Client: The target is a (2Fe-2S) ferredoxin from Pseudomonadota. The site combines a helical stretch with nearby loops.

Target sequence: MGNLHVTMTDIDGVKHEFPDVEEGVSLMELGRSRGVAGIMGDCGGGCACATCHVYVAADWWNEVGEPDDVEFAMLDMVADVMKDTSRLGCQIKMNGNLDGLEVTVAPASGY

Starting minibinder: NNFNRRRSAEVIERLIEIFEAAPFSKAMLRVYERAIYDLYRRVYENVKDGKERRRRLRLLDRLLEIVLRKQ

Predicted complex (target, then binder):
């Protein structure tokens, strides 16, 4: 049983609080398994699609860190909804430094 | 500077490998097609060296072919 806390606000504005997340679980895996609206995970977490796109709460950005070049390139494929706080949820794995993490599911691209 | 790093030929080559291997929904493929058209424009506008620009545009041709083929 995990003990990490994550808050995810979905595309409908519904706030999901998860108090029992295990270390190593990605935000994409969590959102898919718990039915968070807007987390689709079409590519299975290989950083191959933007269907797990989240906005990291500003206070958490330094702890989560910046995307690498490939992740950024994928995010830029949905540039109309990309923000400075954008990350792919499949690339964020929960650990003790992220206990209490807050993210918001990004809307689908209007392309 | 950031465009040169983030859209380098090496990054585009990696996108080609990812797109070749990955399953995408038809909805996402349409999104990516439109994004690739925007990338052509941005490469033309931001990459000053003609040889490097042509190299990147040829790589985008390959990326677009994959996206169109999978639709």

Consultant: The target's helix presents acidic D69 and D76 among nonpolar V70, F72, A73, M74 and M77, while its loops supply A48 through T51, S109 and Y111. All structures and outcomes here are computed predictions, and real binding may differ. Mutations are always in the binder, and the residues they contact are the target's.

Client: The first step is V to K at position 11, Y to F at position 32 and R to W at position 34. V11 grazes D69 and A73, R34 touches Y111, and Y32 meets C49, M74 and M77 while hydrogen bonding to A50's backbone. Does binding rise?

Consultant: No, predicted binding falls sharply. No reliable pose emerges, and the three effects cannot be separated.

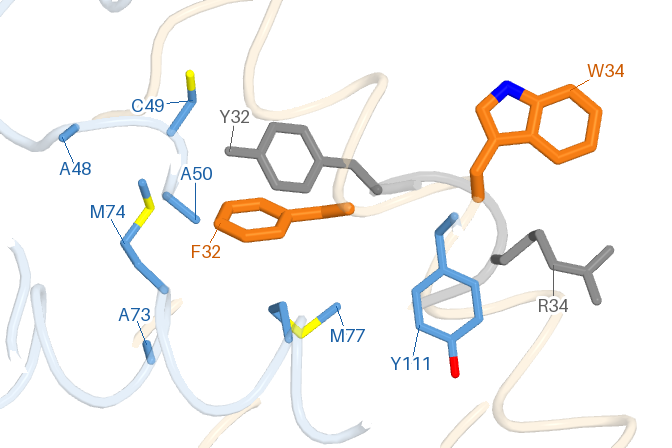
Y to F at position 32 and R to W at position 34, with old side chains gray, new ones orange and target residues, including A50, M74 and Y111, blue. These views use one predicted model apiece and draw its polar contacts as dashes; the discussion ignores those that don't recur across predictions.

Client: Take F to N at position 19 and V to I at position 31, which contact M74 and Y111 respectively. Better, worse or the same?

Consultant: Far worse in the prediction, with no dependable placement. Losing an aromatic ring against methionine may contribute.

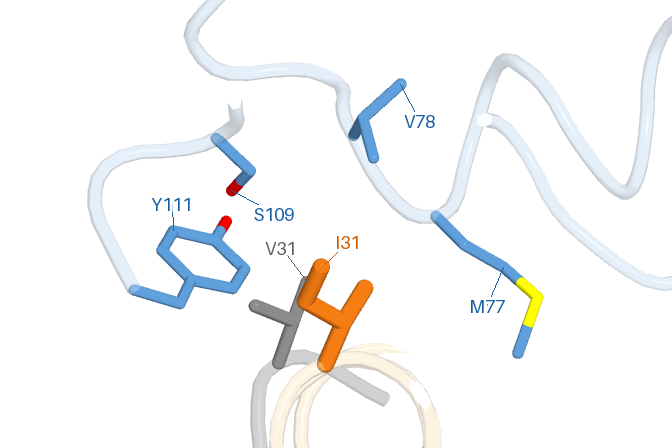
V to I at position 31, near target S109 and Y111.

Client: What comes of R to V at position 7 and A to M at position 35? R7 bonds to A73's backbone and forms a salt bridge with D76; A35 touches M77 and Y111.

Consultant: A predicted reduction. V7 meets F72 and A73, and M35 keeps only M77. The lost salt bridge or added bulk could be responsible.

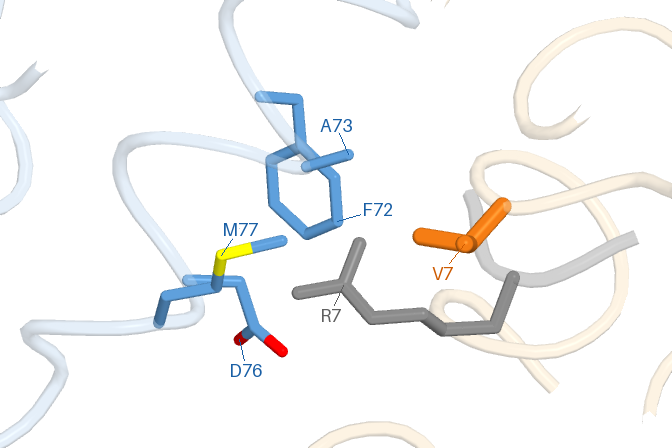
R to V at position 7, near target F72, A73 and D76.

Client: M28 rests against T51, and V31 against Y111. With M to K at position 28 and V to L at position 31, is the binder less sticky?

Consultant: Yes, as modelled. L31 keeps Y111, but K28 only skims C49 and T51, and binder Y32 loses A50 and M74. Charge may suit this patch poorly.

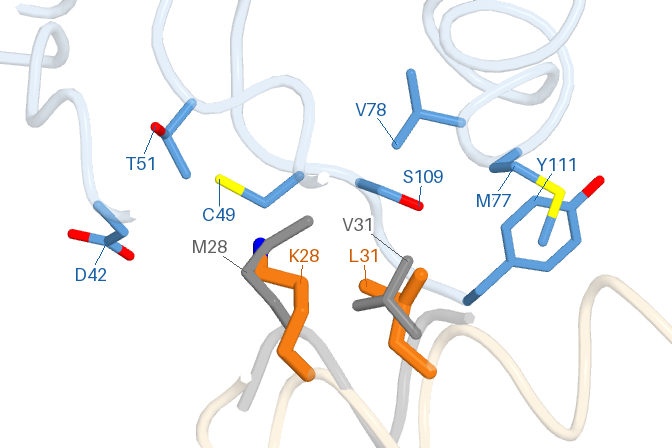
M to K at position 28 and V to L at position 31, near target T51 and Y111.

Client: R6 leans on F72. Would R to M at position 6 strengthen binding?

Consultant: No, expected binding stays about the same. M6 touches D76 while binder R7 loses contacts, perhaps an even trade. The starting design remains the incumbent.

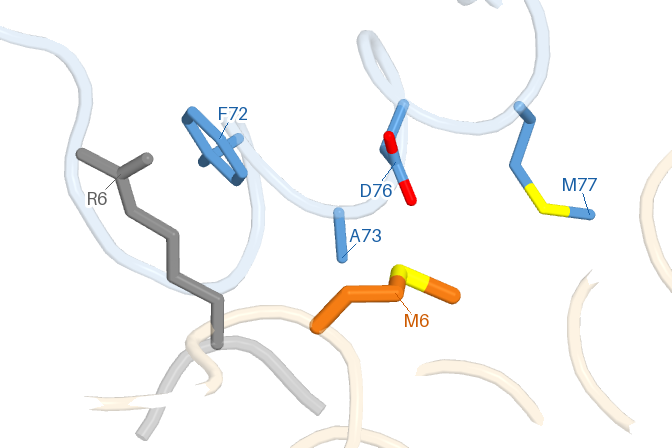
R to M at position 6, near target F72 and D76.

Client: Does binding rise after Y to W at position 32 and R to L at position 42? Y32 holds C49, A50, M74 and M77, and R42 pairs with D76.

Consultant: No, it is predicted to fall, and the pose is uncertain. Tryptophan may be too large, and leucine cannot form a salt bridge.

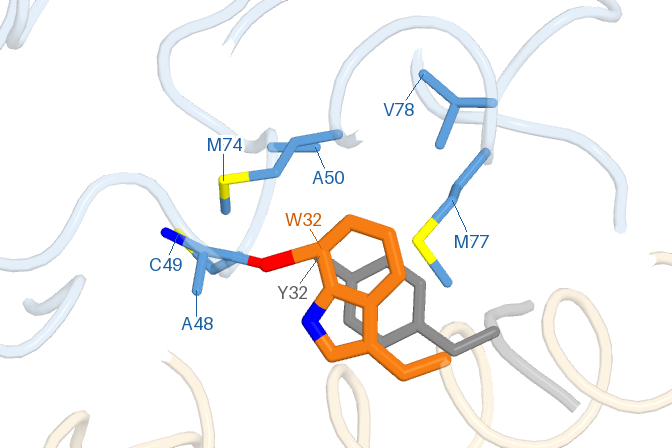
Y to W at position 32, near target A50, M74 and M77.

Client: Consider F to K at position 19, Y to M at position 32 and A to L at position 35, which together cover M74 and M77. How does that compare with the incumbent?

Consultant: Far worse, by prediction, with no convincing arrangement. Burying lysine against methionine is one plausible cost.

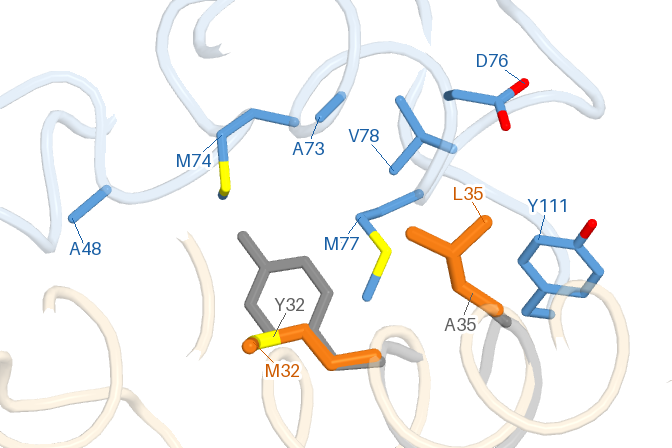
Y to M at position 32 and A to L at position 35, overlaid on the earlier pose near target M74 and M77.

Client: I18 touches A48. What is the outcome of I to V at position 18?

Consultant: No meaningful predicted shift, so I18 stays. Valine still reaches A48, suggesting the extra carbon matters little.

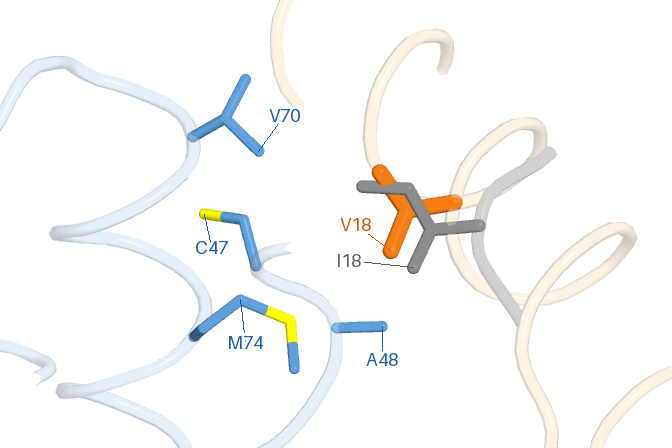
I to V at position 18, near target A48 and V70.

Client: P23, in a binder loop, brushes D42 and C43. Does P to G at position 23 make the binder less sticky?

Consultant: No, it is predicted to be stickier, and becomes the incumbent. G23 makes the same faint contacts, while binder V11 gains D69 and R7 loses its bond to A73. Glycine may relax the loop, though the contacts do not explain the gain.

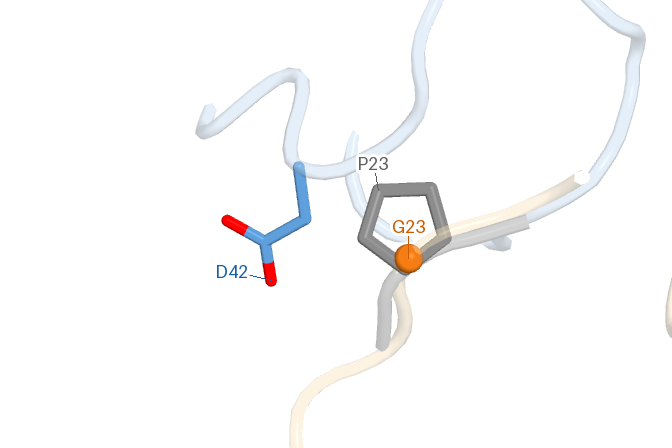
P to G at position 23, near target D42.

Client: R34, in the binder's third helix, lies against Y111. Would R to P at position 34 strengthen binding?

Consultant: No, modelled binding weakens greatly, without a trustworthy pose. Proline lacks the backbone hydrogen a helix uses, which may be costly in this particular sequence.

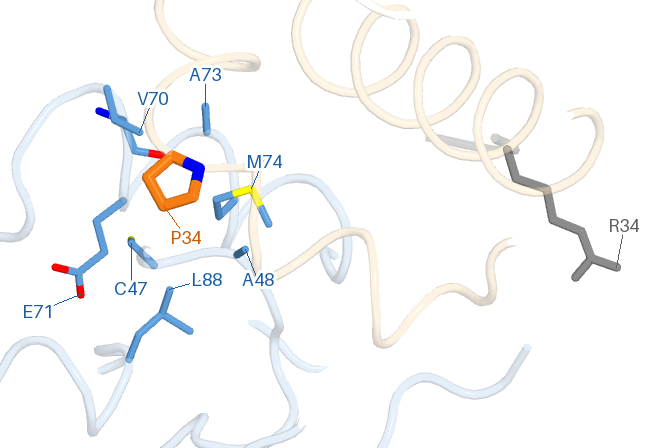
R to P at position 34, overlaid on the earlier pose, with target A48, V70 and M74.

Client: Pair R to P at position 34, beside Y111, with L to K at position 68, which has no lasting target contact. Does binding rise?

Consultant: No, it falls steeply in the prediction. P34 still touches Y111, and binder V11 loses D69, which hardly explains so large a drop.

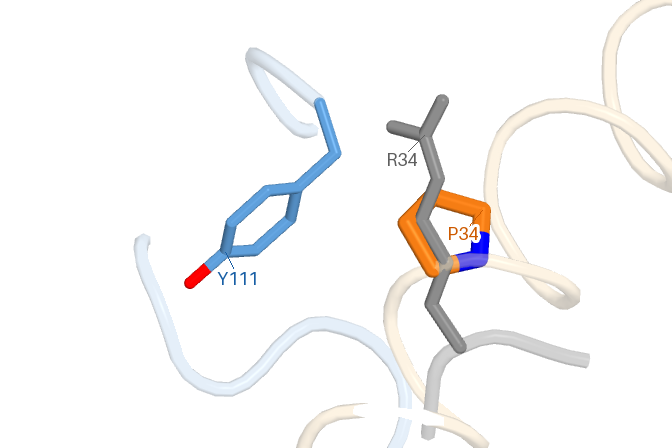
R to P at position 34, near target Y111.

Client: Now take R to I at position 7, Y to F at position 32 and R to P at position 34. R7 pairs with D76, Y32 holds A50, M74 and M77, and R34 touches Y111. Better, worse or the same?

Consultant: Better, as computed, and all three enter the incumbent. I7 spreads across F72, A73 and D76, F32 keeps both methionines without the hydrogen bond, and P34 leaves Y111. Nonpolar packing may compensate, and proline's effect apparently depends on the surrounding sequence.

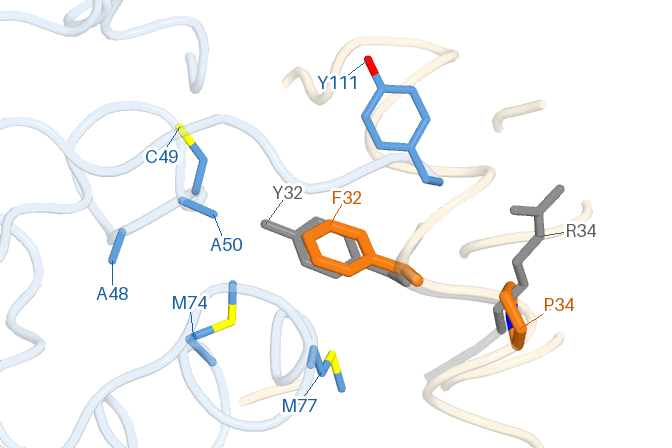
Y to F at position 32 and R to P at position 34, near target M74, M77 and Y111.

Client: F32 sits against M74 and M77. What follows from F to Y at position 32?

Consultant: A large predicted reduction, with no settled pose. This isolates the hydroxyl: accommodated in the starting design, it may now be crowded or buried without a partner.

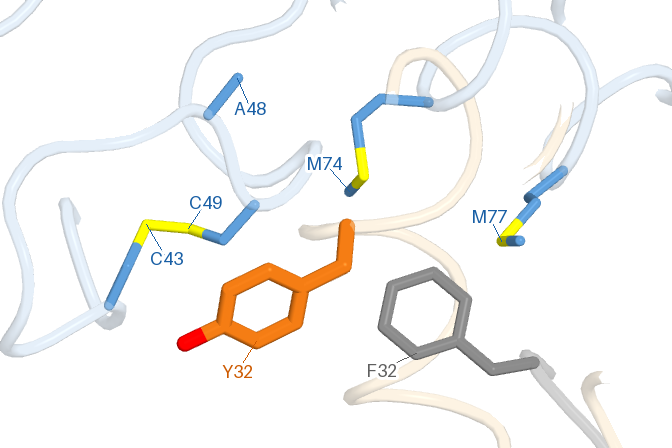
F to Y at position 32, overlaid on the earlier pose near target M74 and M77.

Client: Try R to Y at position 6, S to R at position 25 and F to I at position 32. R6 now engages P67's backbone, D69 and F72, S25 grazes D42, and F32 covers both methionines. Is the binder less sticky?

Consultant: Yes, predicted stickiness drops. R25 gains M40 and a salt bridge with D42, but Y6 disengages, I32 scarcely reaches M77, and binder I7 loses F72 and D76. The losses probably outweigh the gains.

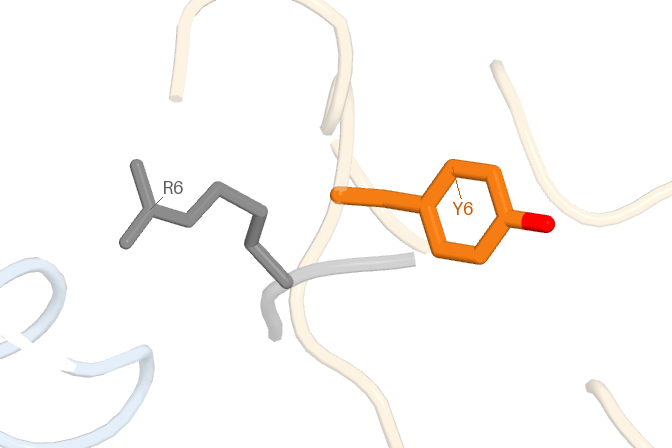
R to Y at position 6, with the old binder overlaid on the new pose.

Client: R5 now only brushes D69, and V31 rests on S109. Would R to Y at position 5 with V to S at position 31 strengthen binding?

Consultant: No, it is expected to weaken greatly, and placement is unreliable. Serine may undermine packing or the helix, but neither mutation is isolated.

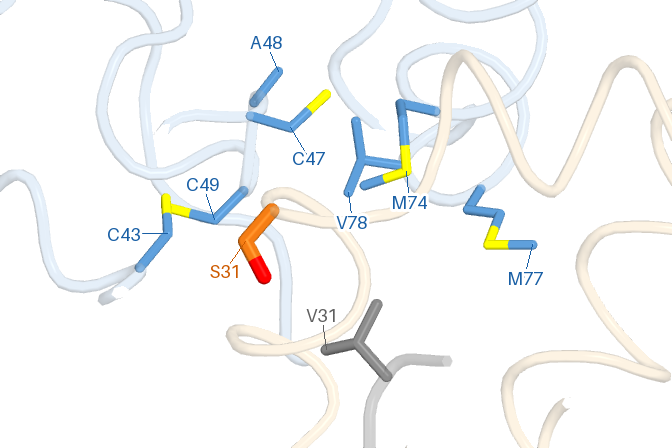
V to S at position 31, overlaid on the earlier pose, with target C49, M77 and V78.

Client: Does binding rise after E to D at position 65 and L to K at position 68? Both sit in the binder's fourth helix, without persistent target contacts.

Consultant: Yes, predicted binding rises, and both join the incumbent. Neither new residue engages the target, so contacts offer no explanation.

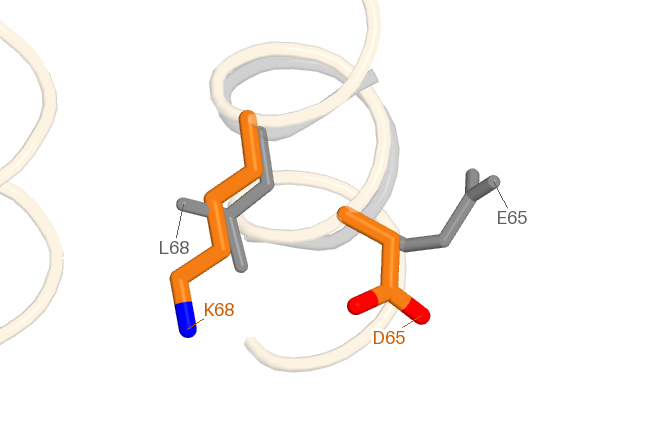
E to D at position 65 and L to K at position 68, with no target residue nearby.

Client: L63 lightly touches M77. How does L to F at position 63 compare with the incumbent?

Consultant: Far worse, as modelled. The pose shifts: F63 makes no stable contact, I7 loses F72 and D76, and F24 loses C49. The ring may disturb the binder's own packing.

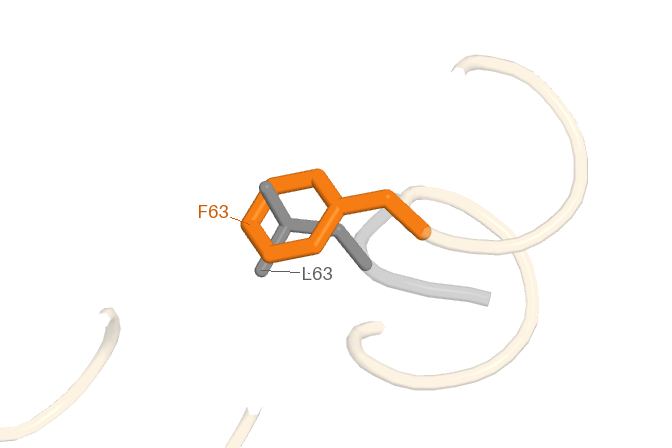
L to F at position 63, with the old binder overlaid on the new pose.

Client: A35 sits against M77. What is the outcome of A to E at position 35?

Consultant: A predicted reduction. E35 keeps M77, but I7 loses D76, F19 loses M77 and F32 loses M74. A larger, negative side chain probably fits poorly beside the target's methionine and acidic D76.

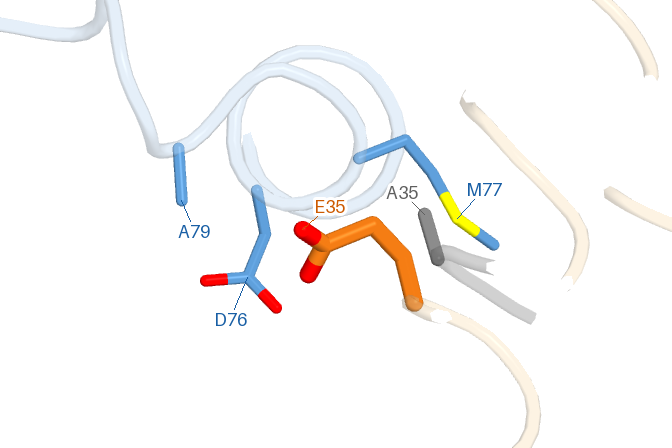
A to E at position 35, near target D76 and M77.

Client: Which design comes out best, and what does this target want?

Consultant: The incumbent carrying I7, G23, F32, P34, D65 and K68 has a confidently modelled interface and is predicted to bind far better than the start.

Its sequence: NNFNRRISAEVIERLIEIFEAAGFSKAMLRVFEPAIYDLYRRVYENVKDGKERRRRLRLLDRLLDIVKRKQ

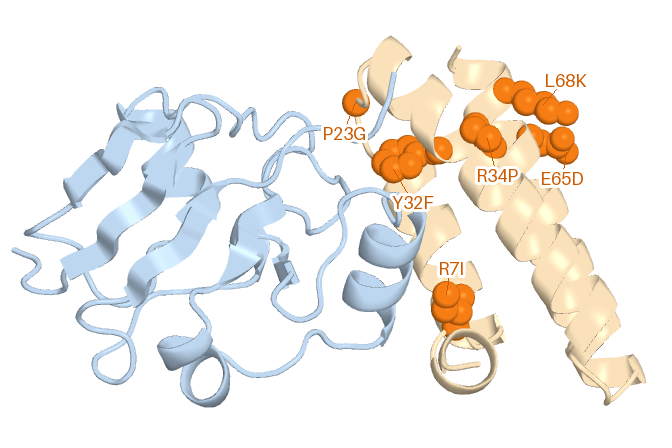
The final complex, with the target pale blue, the binder pale orange and mutated side chains as orange spheres.

The predictions favor nonpolar cover over target M74 and M77, supplied by binder L15, F19, F32, I36 and a small A35. The clearest preferences there, in the later designs, are phenylalanine over tyrosine at 32 and alanine over glutamate at 35. Around that center, hydrophobic I7 and V11 meet the target's helix, while I18, F24, M28 and V31 meet its loops. At the edges, binder R6 and R42 offer positive charge to D69 and D76, and glycine is favored over proline at 23.

They argue against charged or small polar residues in the nonpolar patch, though much of that evidence comes from combined mutations, and against an aromatic ring at 63. Proline at 34 first succeeds only alongside I7 and F32, so the predictions do not support introducing it alone.